Tuning a minibinder against PulL

The starting design was an 85-residue minibinder that laid one strand along a strand of its target and rested its helices against the neighbouring helical surface. The target was the pullulanase secretion protein PulL from Klebsiella pneumoniae. All structures and binding effects described here were computed, not measured.

Target sequence: MINPRLQMQQHLQTLTRQAQHAPLVDRLSALQNILSETPGIRLRALSWDAAGNRLQLDIAAVSSQALEQFTQRAQPRFRVRPGDMITKPDGIEGQLTLEEKDG

Starting binder sequence: SSKITAKPYKTKNGMTFSVILPDDLDNVEMEIEEEEEDDDDEEEQKLYLFYFKLFIAVIKYFLKGEKITEELVEELIEEVEEELN

This is the structural model for those sequences.
Amino acid sequence: MINPRLQMQQHLQTLTRQAQHAPLVDRLSALQNILSETPGIRLRALSWDAAGNRLQLDIAAVSSQALEQFTQRAQPRFRVRPGDMITKPDGIEGQLTLEEKDG
Amino acid sequence: SSKITAKPYKTKNGMTFSVILPDDLDNVEMEIEEEEEDDDDEEEQKLYLFYFKLFIAVIKYFLKGEKITEELVEELIEEVEEELN
């Protein structure tokens, strides 16, 4: 017996594989690598914006050197847009937006 | 204990998913905020819920340091689809 729920499930599988998840996988994998190579960076929040192909990061960096290193390592893969930054005695907190370079 | 808070929302151009990560990732519980929208399109609503759950599942592996591969994501897709049925 075919029902609307099964038909929807098949539709979702097709759309997910072809339209939506491949950019997320590629971007998260790249971010994961950059974070692993940059000690002193902690990810506080992550937003995925599929329409704009953007990852919005709230981060905490132990020093300006750690933040700069993270940014430099992200630049080959992403267009890095710095947001508001707050300097604190124990480091720097703020937002970075990682945009896709392919326009 | 620490909690991951996740929130889906619809924009005019697509979907946005946000996750707030706790300071301590060793003992993390997932808390999902309920989406409060009038149901304009049941099929569209299911699509948003699917992508939200998939995003959450991928983020769990991301936080553990597991490699995010196409094979892993395909397995998570199947799990989320069963959860939604």

On the binder's second strand, M15, F17, V19 and L21 made backbone hydrogen bonds to target A50, W48, L46 and R44, respectively. Just beyond them, binder D23 formed a salt bridge with target R42. The binder's first helix set F55 against target L24 and W48, and F62 against target L28, L31 and Q32. The following loop reached target S29 and Q32, and the second helix covered target H21 and V25. Each variant was built on the best design so far, the current lead, and compared with it.

Variant E66D gave no real change in predicted affinity. This binder loop residue made a backbone hydrogen bond to target Q32 with either acid in place, as one would expect of a main-chain contact. The starting design remained the lead.

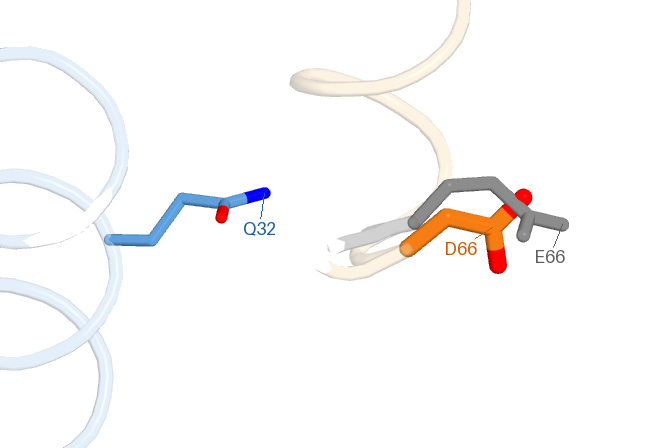
Binder E66D beside target Q32, with the old side chain in gray, the new one in orange and the target in blue. Each close-up shows one of several predicted models, with close polar atoms joined by dashes; a bond that most other predictions lack is treated as absent in the text.

When it came to T16I, predicted binding improved. On the pairing strand, threonine had only grazed target W48 and D49, whereas isoleucine rested against D49. Both side chains are beta-branched and suit a strand, so the larger one probably added contact without disturbing the pairing. The replacement was kept.

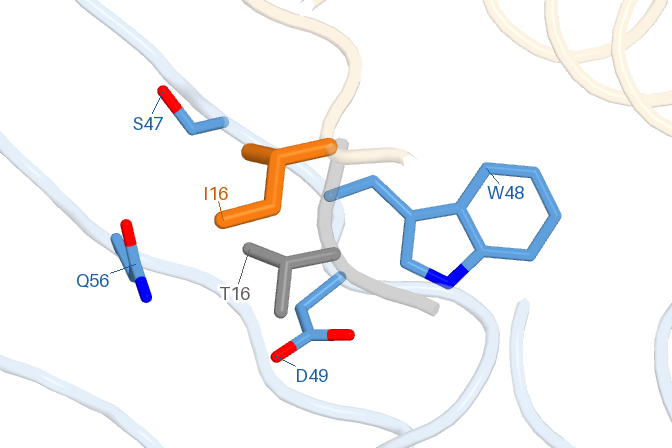
Binder T16I with target S47, W48, D49 and Q56.

With F62I, the binder was predicted to rank below the current lead. The ring had reached from the first helix to target L28, L31, Q32 and L43, while isoleucine retained only L28 and Q32. It seemed too short to span this hydrophobic patch between the target's helix and strand, and phenylalanine stayed.

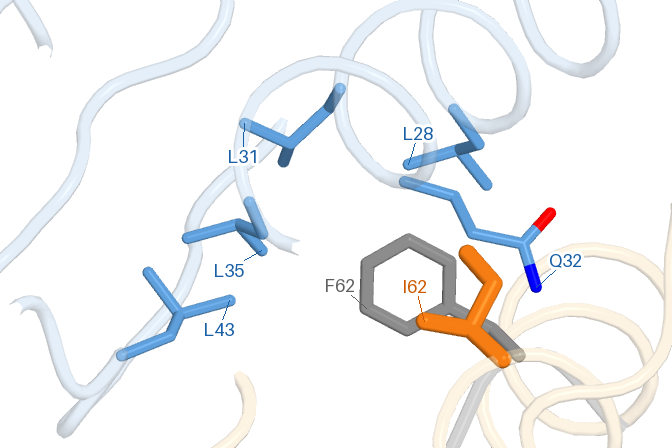
Binder F62I among target L28, L31, Q32, L35 and L43.

Variant I20E left computed affinity about level and was not adopted. Either side chain on the pairing strand only brushed target R44 and A45, and the glutamate formed no salt bridge with the arginine. Elsewhere, binder S18 gained packing with target S47, while binder Y51 lost it with target Q20.

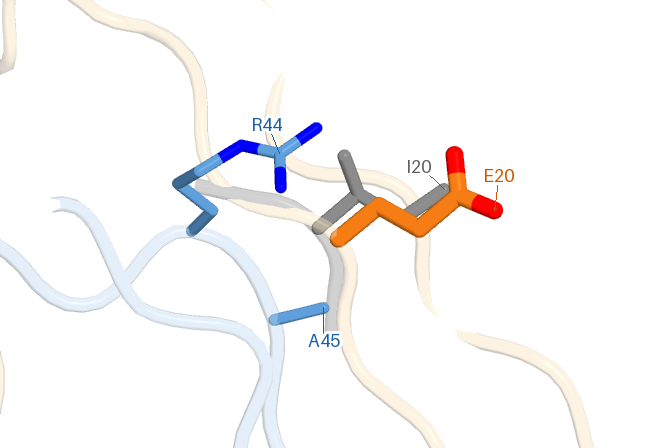
Binder I20E next to target R44 and A45.

For M15P, modelled binding got better, and the proline was carried forward. In this comparison both residues made only glancing contact with target W48, D49 and A50, but further along the strand binder S18 and V19 settled against target S47 and L46. Proline restricts the backbone and may have helped hold the strand in a shape suited to pairing.

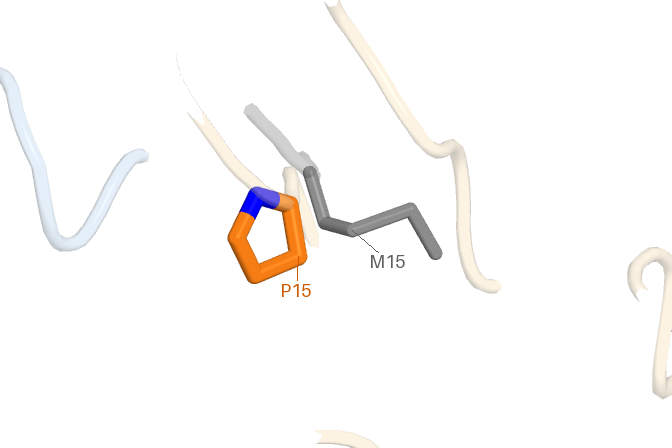
Binder M15P, with no target residue near enough to be drawn.

With I16T, I20V, L21G and E66D together, the prediction fell far below the current lead, and no reliable bound arrangement emerged. The set undid the helpful isoleucine at binder position 16 and removed the leucine that had lain against target L43 and R44. A flexible glycine could also have loosened the strand, though no replacement could be blamed alone.

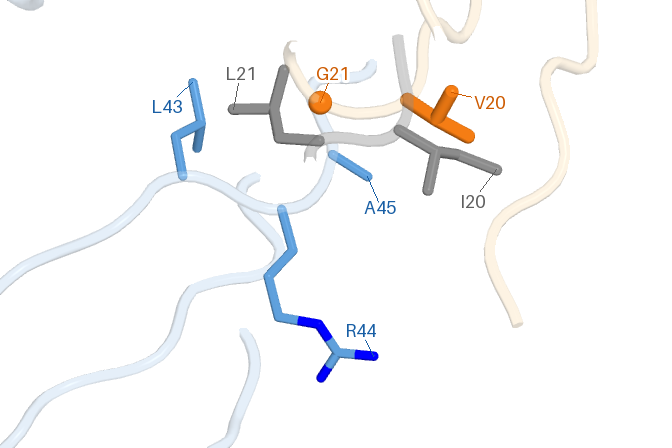
Binder L21G and I20V with target L43, R44 and A45.

Variant I59T roughly matched the current lead in predicted affinity and was set aside. This isoleucine on the first helix had only skimmed target L28 and L46, and threonine made no lasting contact. There was apparently little to lose, and new packing between binder F55 and target L46 may have compensated.

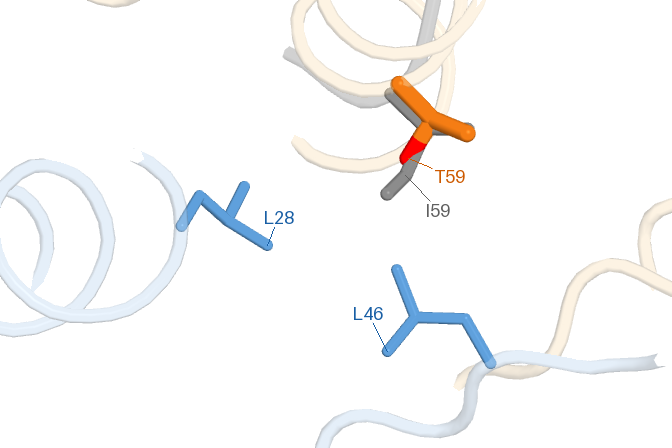
Binder I59T with target L28 and L46.

As for E66I, computed binding stayed about where it was, so the lead was unchanged. The loop's backbone hydrogen bond to target Q32 survived, and binder I68 gained one to the same residue. Together with E66D, this suggested that side-chain charge mattered little here.

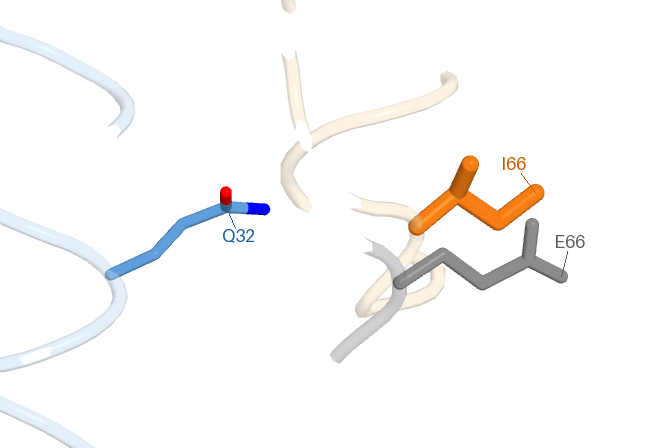
Binder E66I beside target Q32.

With Y61A, the binder was expected to rank alongside the current lead, which was retained. The tyrosine had been marginal to target Q32, and alanine had no persistent contact. Nearby changes may have cancelled: binder Y51 and I68 gained hydrogen bonds to target Q20 and Q32, while binder F17 and F62 lost packing with target W48 and L43.

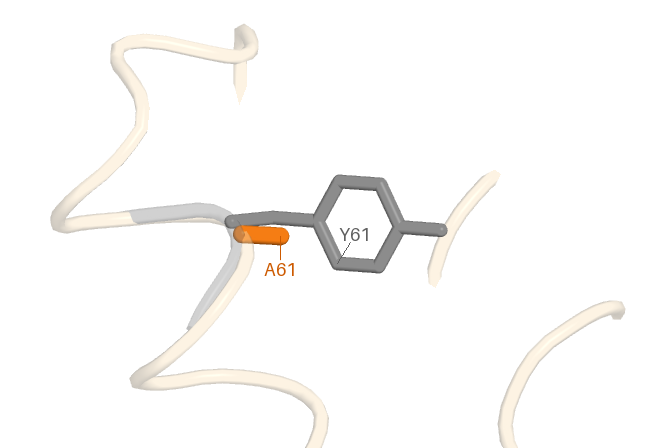
Binder Y61A, with no target residue close enough to show.

The variant combining Y51N, V58L, F62I and E66I gained predicted affinity, and all four replacements were kept. The binder shifted on the target. Its Y51 had leaned on target T16 and Q20, whereas N51 hydrogen-bonded to target H21. Binder V58 had scarcely reached target L24 and L28, but the longer leucine packed against V25 and L28. Binder I62 again gave up target L31 and L43, and I66 preserved the backbone bond to target Q32.

In the new position, binder P15 packed against target A50 and made a backbone bond to it, and binder F50 met target H21. Some packing was lost, including that of binder F55 with target W48. F62I had been unfavorable alone, so its companions presumably outweighed or removed its cost.

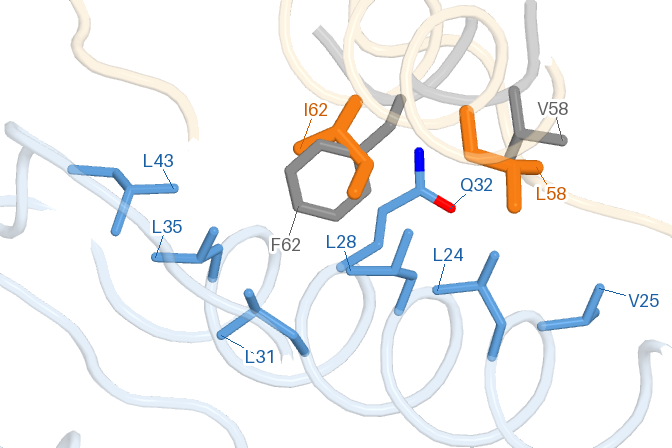
Binder F62I and V58L with target L24, V25, L28, L31, Q32, L35 and L43.

When N13I, F55M, I62T and I77L were combined, predicted binding became much worse, and the binder could not be placed with confidence. Binder N13 had hardly met target A51, but F55, I62 and I77 had lined the target helix at L24 and L28, L28 and Q32, and Q18 and H21, respectively. Losing an aromatic ring and putting a hydroxyl near target L28 plausibly weakened that hydrophobic face.

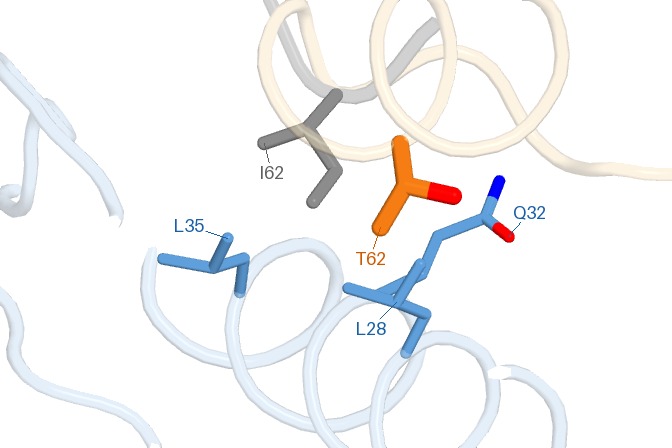
Binder I62T with target L28, Q32 and L35.

With D40V, the design ranked level with the current lead in predicted binding and was not taken forward. Neither residue at this binder loop position held any steady contact with PulL, which probably explained the indifference to losing a charge.

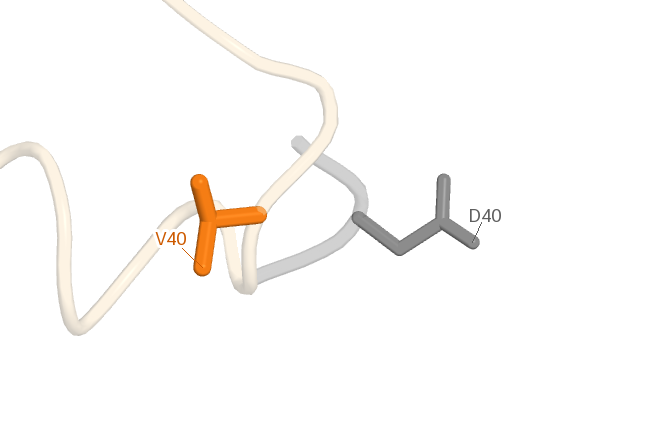
Binder D40V, with the old binder laid onto the new pose and no target residue near enough to draw.

The variant carrying N13D, V28Y, D41S and Y61A brought a gain in computed affinity and became the current lead. Binder positions 13 and 61 still only grazed target A51 and Q32, and positions 28 and 41 had no steady contact before or after. Elsewhere, binder L58 and I68 gained packing with target L24 and L28. The replaced residues' own contacts did not explain the gain, which may have been indirect.

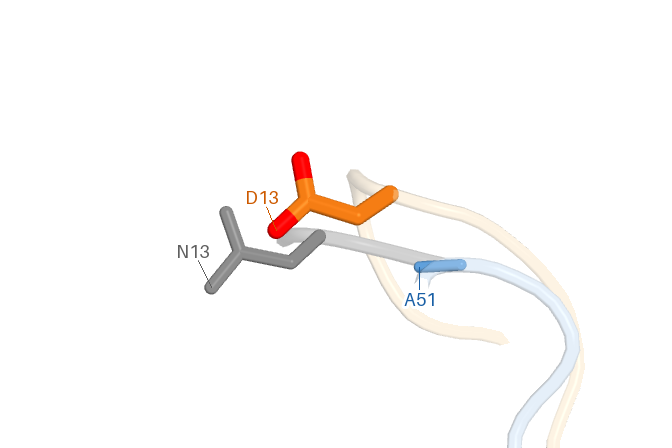
Binder N13D near target A51.

In the case of L47M, modelled binding held about steady, and leucine stayed. It had rested on target Q20 from the first helix, while methionine only brushed Q20 and H21. This contact with a polar stretch of the target appeared to contribute little.

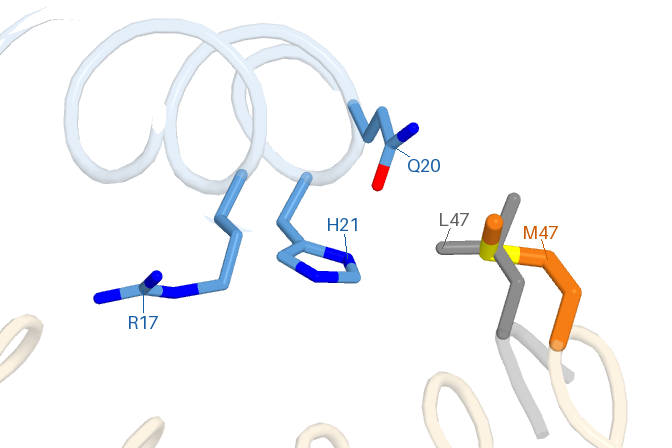
Binder L47M with target R17, Q20 and H21.

With F17I, the binder was predicted to rank far below the current lead. Isoleucine kept both the strand's backbone bond and side-chain contact with target W48. Around it, binder N51 and F55 gained packing with W48 and binder I59 with target L46, while binder V19 and L58 lost theirs with target L46 and V25. These exchanges did not readily account for so large a drop, but a flat ring may have fitted the tryptophan better than a short, branched side chain.

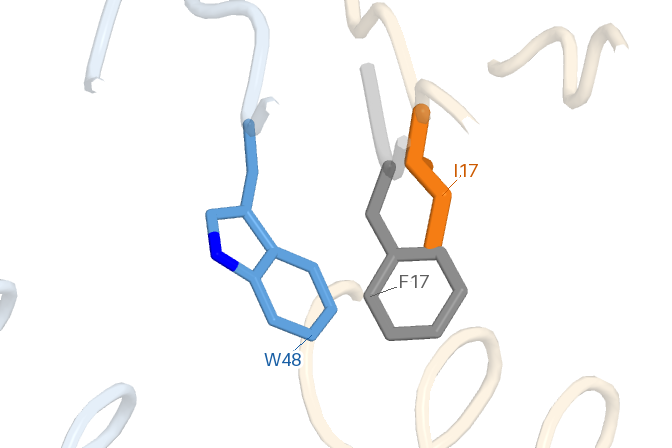
Binder F17I against target W48.

The variant with I20S, L21A, I68L and E81D suffered a large loss of predicted affinity. Binder A21 kept its backbone bond and packing with target R44 but no longer reached L43. In the loop, binder L68 kept target L28 and the backbone bond to Q32 but lost packing with S29 and Q32. Binder position 20 remained peripheral, and D81 preserved the salt bridge to target R17. Thinner packing at positions 21 and 68 was the likeliest cause, though neither was tested alone.

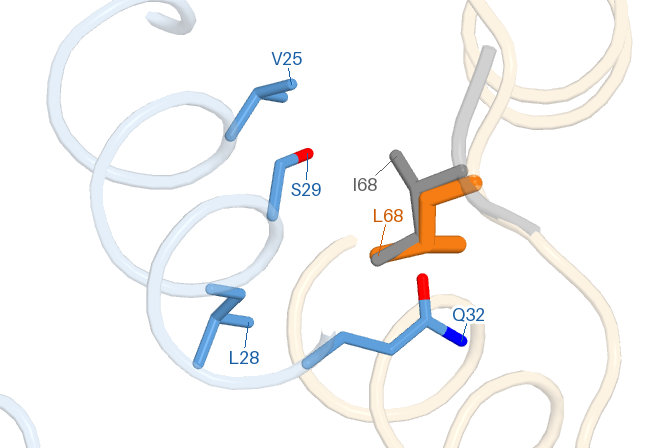
Binder I68L with target V25, L28, S29 and Q32.

For I77A, expected binding was about unchanged, and the current lead stood. On the second helix, isoleucine had touched target H21, whereas alanine met target T16, and binder L58 lost contact with target L24. This edge of the interface seemed able to accommodate a much smaller residue.

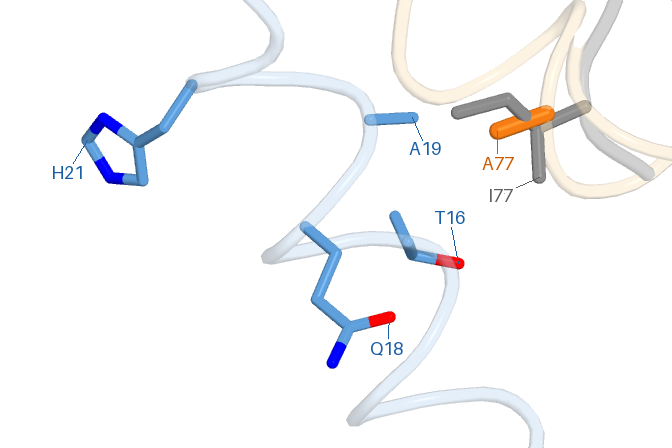
Binder I77A with target T16, Q18, A19 and H21.

With P15K, V19Q, L47I and I77L, the design ranked far below the current lead in predicted binding and had no trustworthy bound structure. The original residues had contacted target A50, L46, Q20 and H21, respectively. Since binder positions 47 and 77 had tolerated other replacements, suspicion fell on the strand, which lost its proline and acquired a polar glutamine opposite target L46.

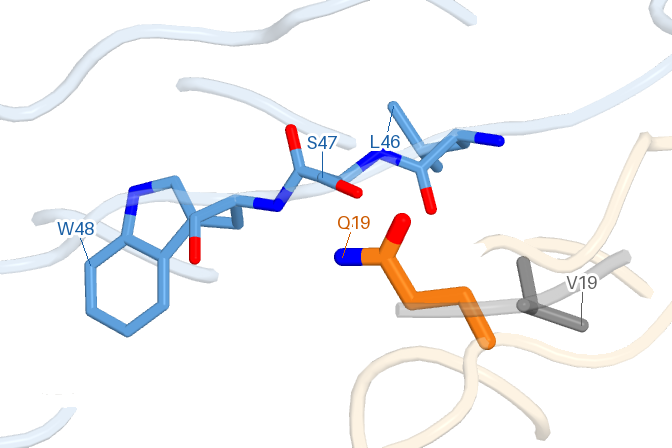
Binder V19Q with target L46, S47 and W48, the variant laid onto the earlier design's pose.

The variant combining I20T, E34I, L47E and L63A showed a large loss of computed affinity. Binder position 47 traded packing on target Q20 for a salt bridge with R17, position 20 still only skimmed target R44 and A45, and positions 34 and 63 had no steady target contact either way. Binder F55, however, came away from target L28. Trimming L63 might have disturbed the binder's own packing, but the contacts left the cause unresolved.

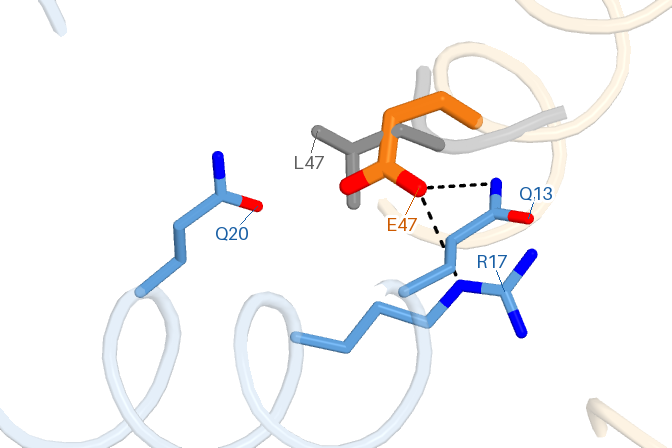
Binder L47E with target Q13, R17 and Q20.

The best design overall carried N13D, M15P, T16I, V28Y, D41S, Y51N, V58L, Y61A, F62I and E66I. It ranked far above the start in predicted binding, with a confidently modelled interface.

Final binder sequence: SSKITAKPYKTKDGPIFSVILPDDLDNYEMEIEEEEEDDDSEEEQKLYLFNFKLFIALIKAILKGIKITEELVEELIEEVEEELN

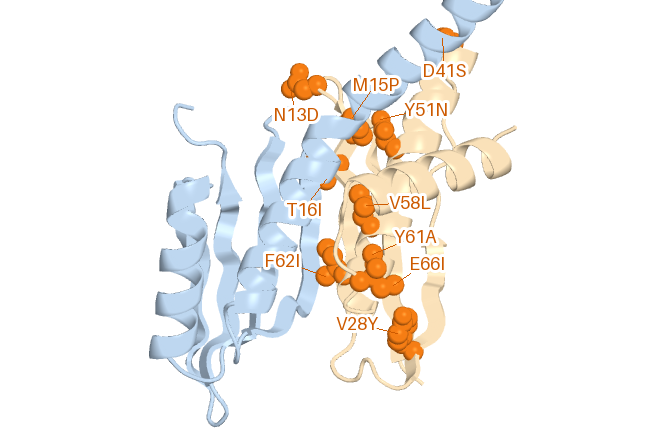
The whole final complex, with the target in pale blue, the binder in pale orange and side chains that differ from the start as orange spheres.

Taken together, the predictions favored a binder strand paired with target R44 through A50, carrying proline at position 15, isoleucine at 16 and, most clearly, phenylalanine at 17 against target W48. They also appeared to favor hydrophobic V19 and L21 on the binder against target L46 and L43, although that evidence came from combined replacements. Beside the strand, the preferred design covered target L24, V25, L28 and Q32 with nonpolar binder residues F55, L58, I59, I62 and I68, while binder D23 and E81 paired with target R42 and R17 at the margins.

Binder positions 20, 40, 47, 59, 61, 66 and 77 tolerated the single replacements tried. The predictions argued against losing the ring at 17 or shortening F62 on its own and, less certainly, against small or polar residues at 19 and 21 or thinner hydrophobic cover over target L28.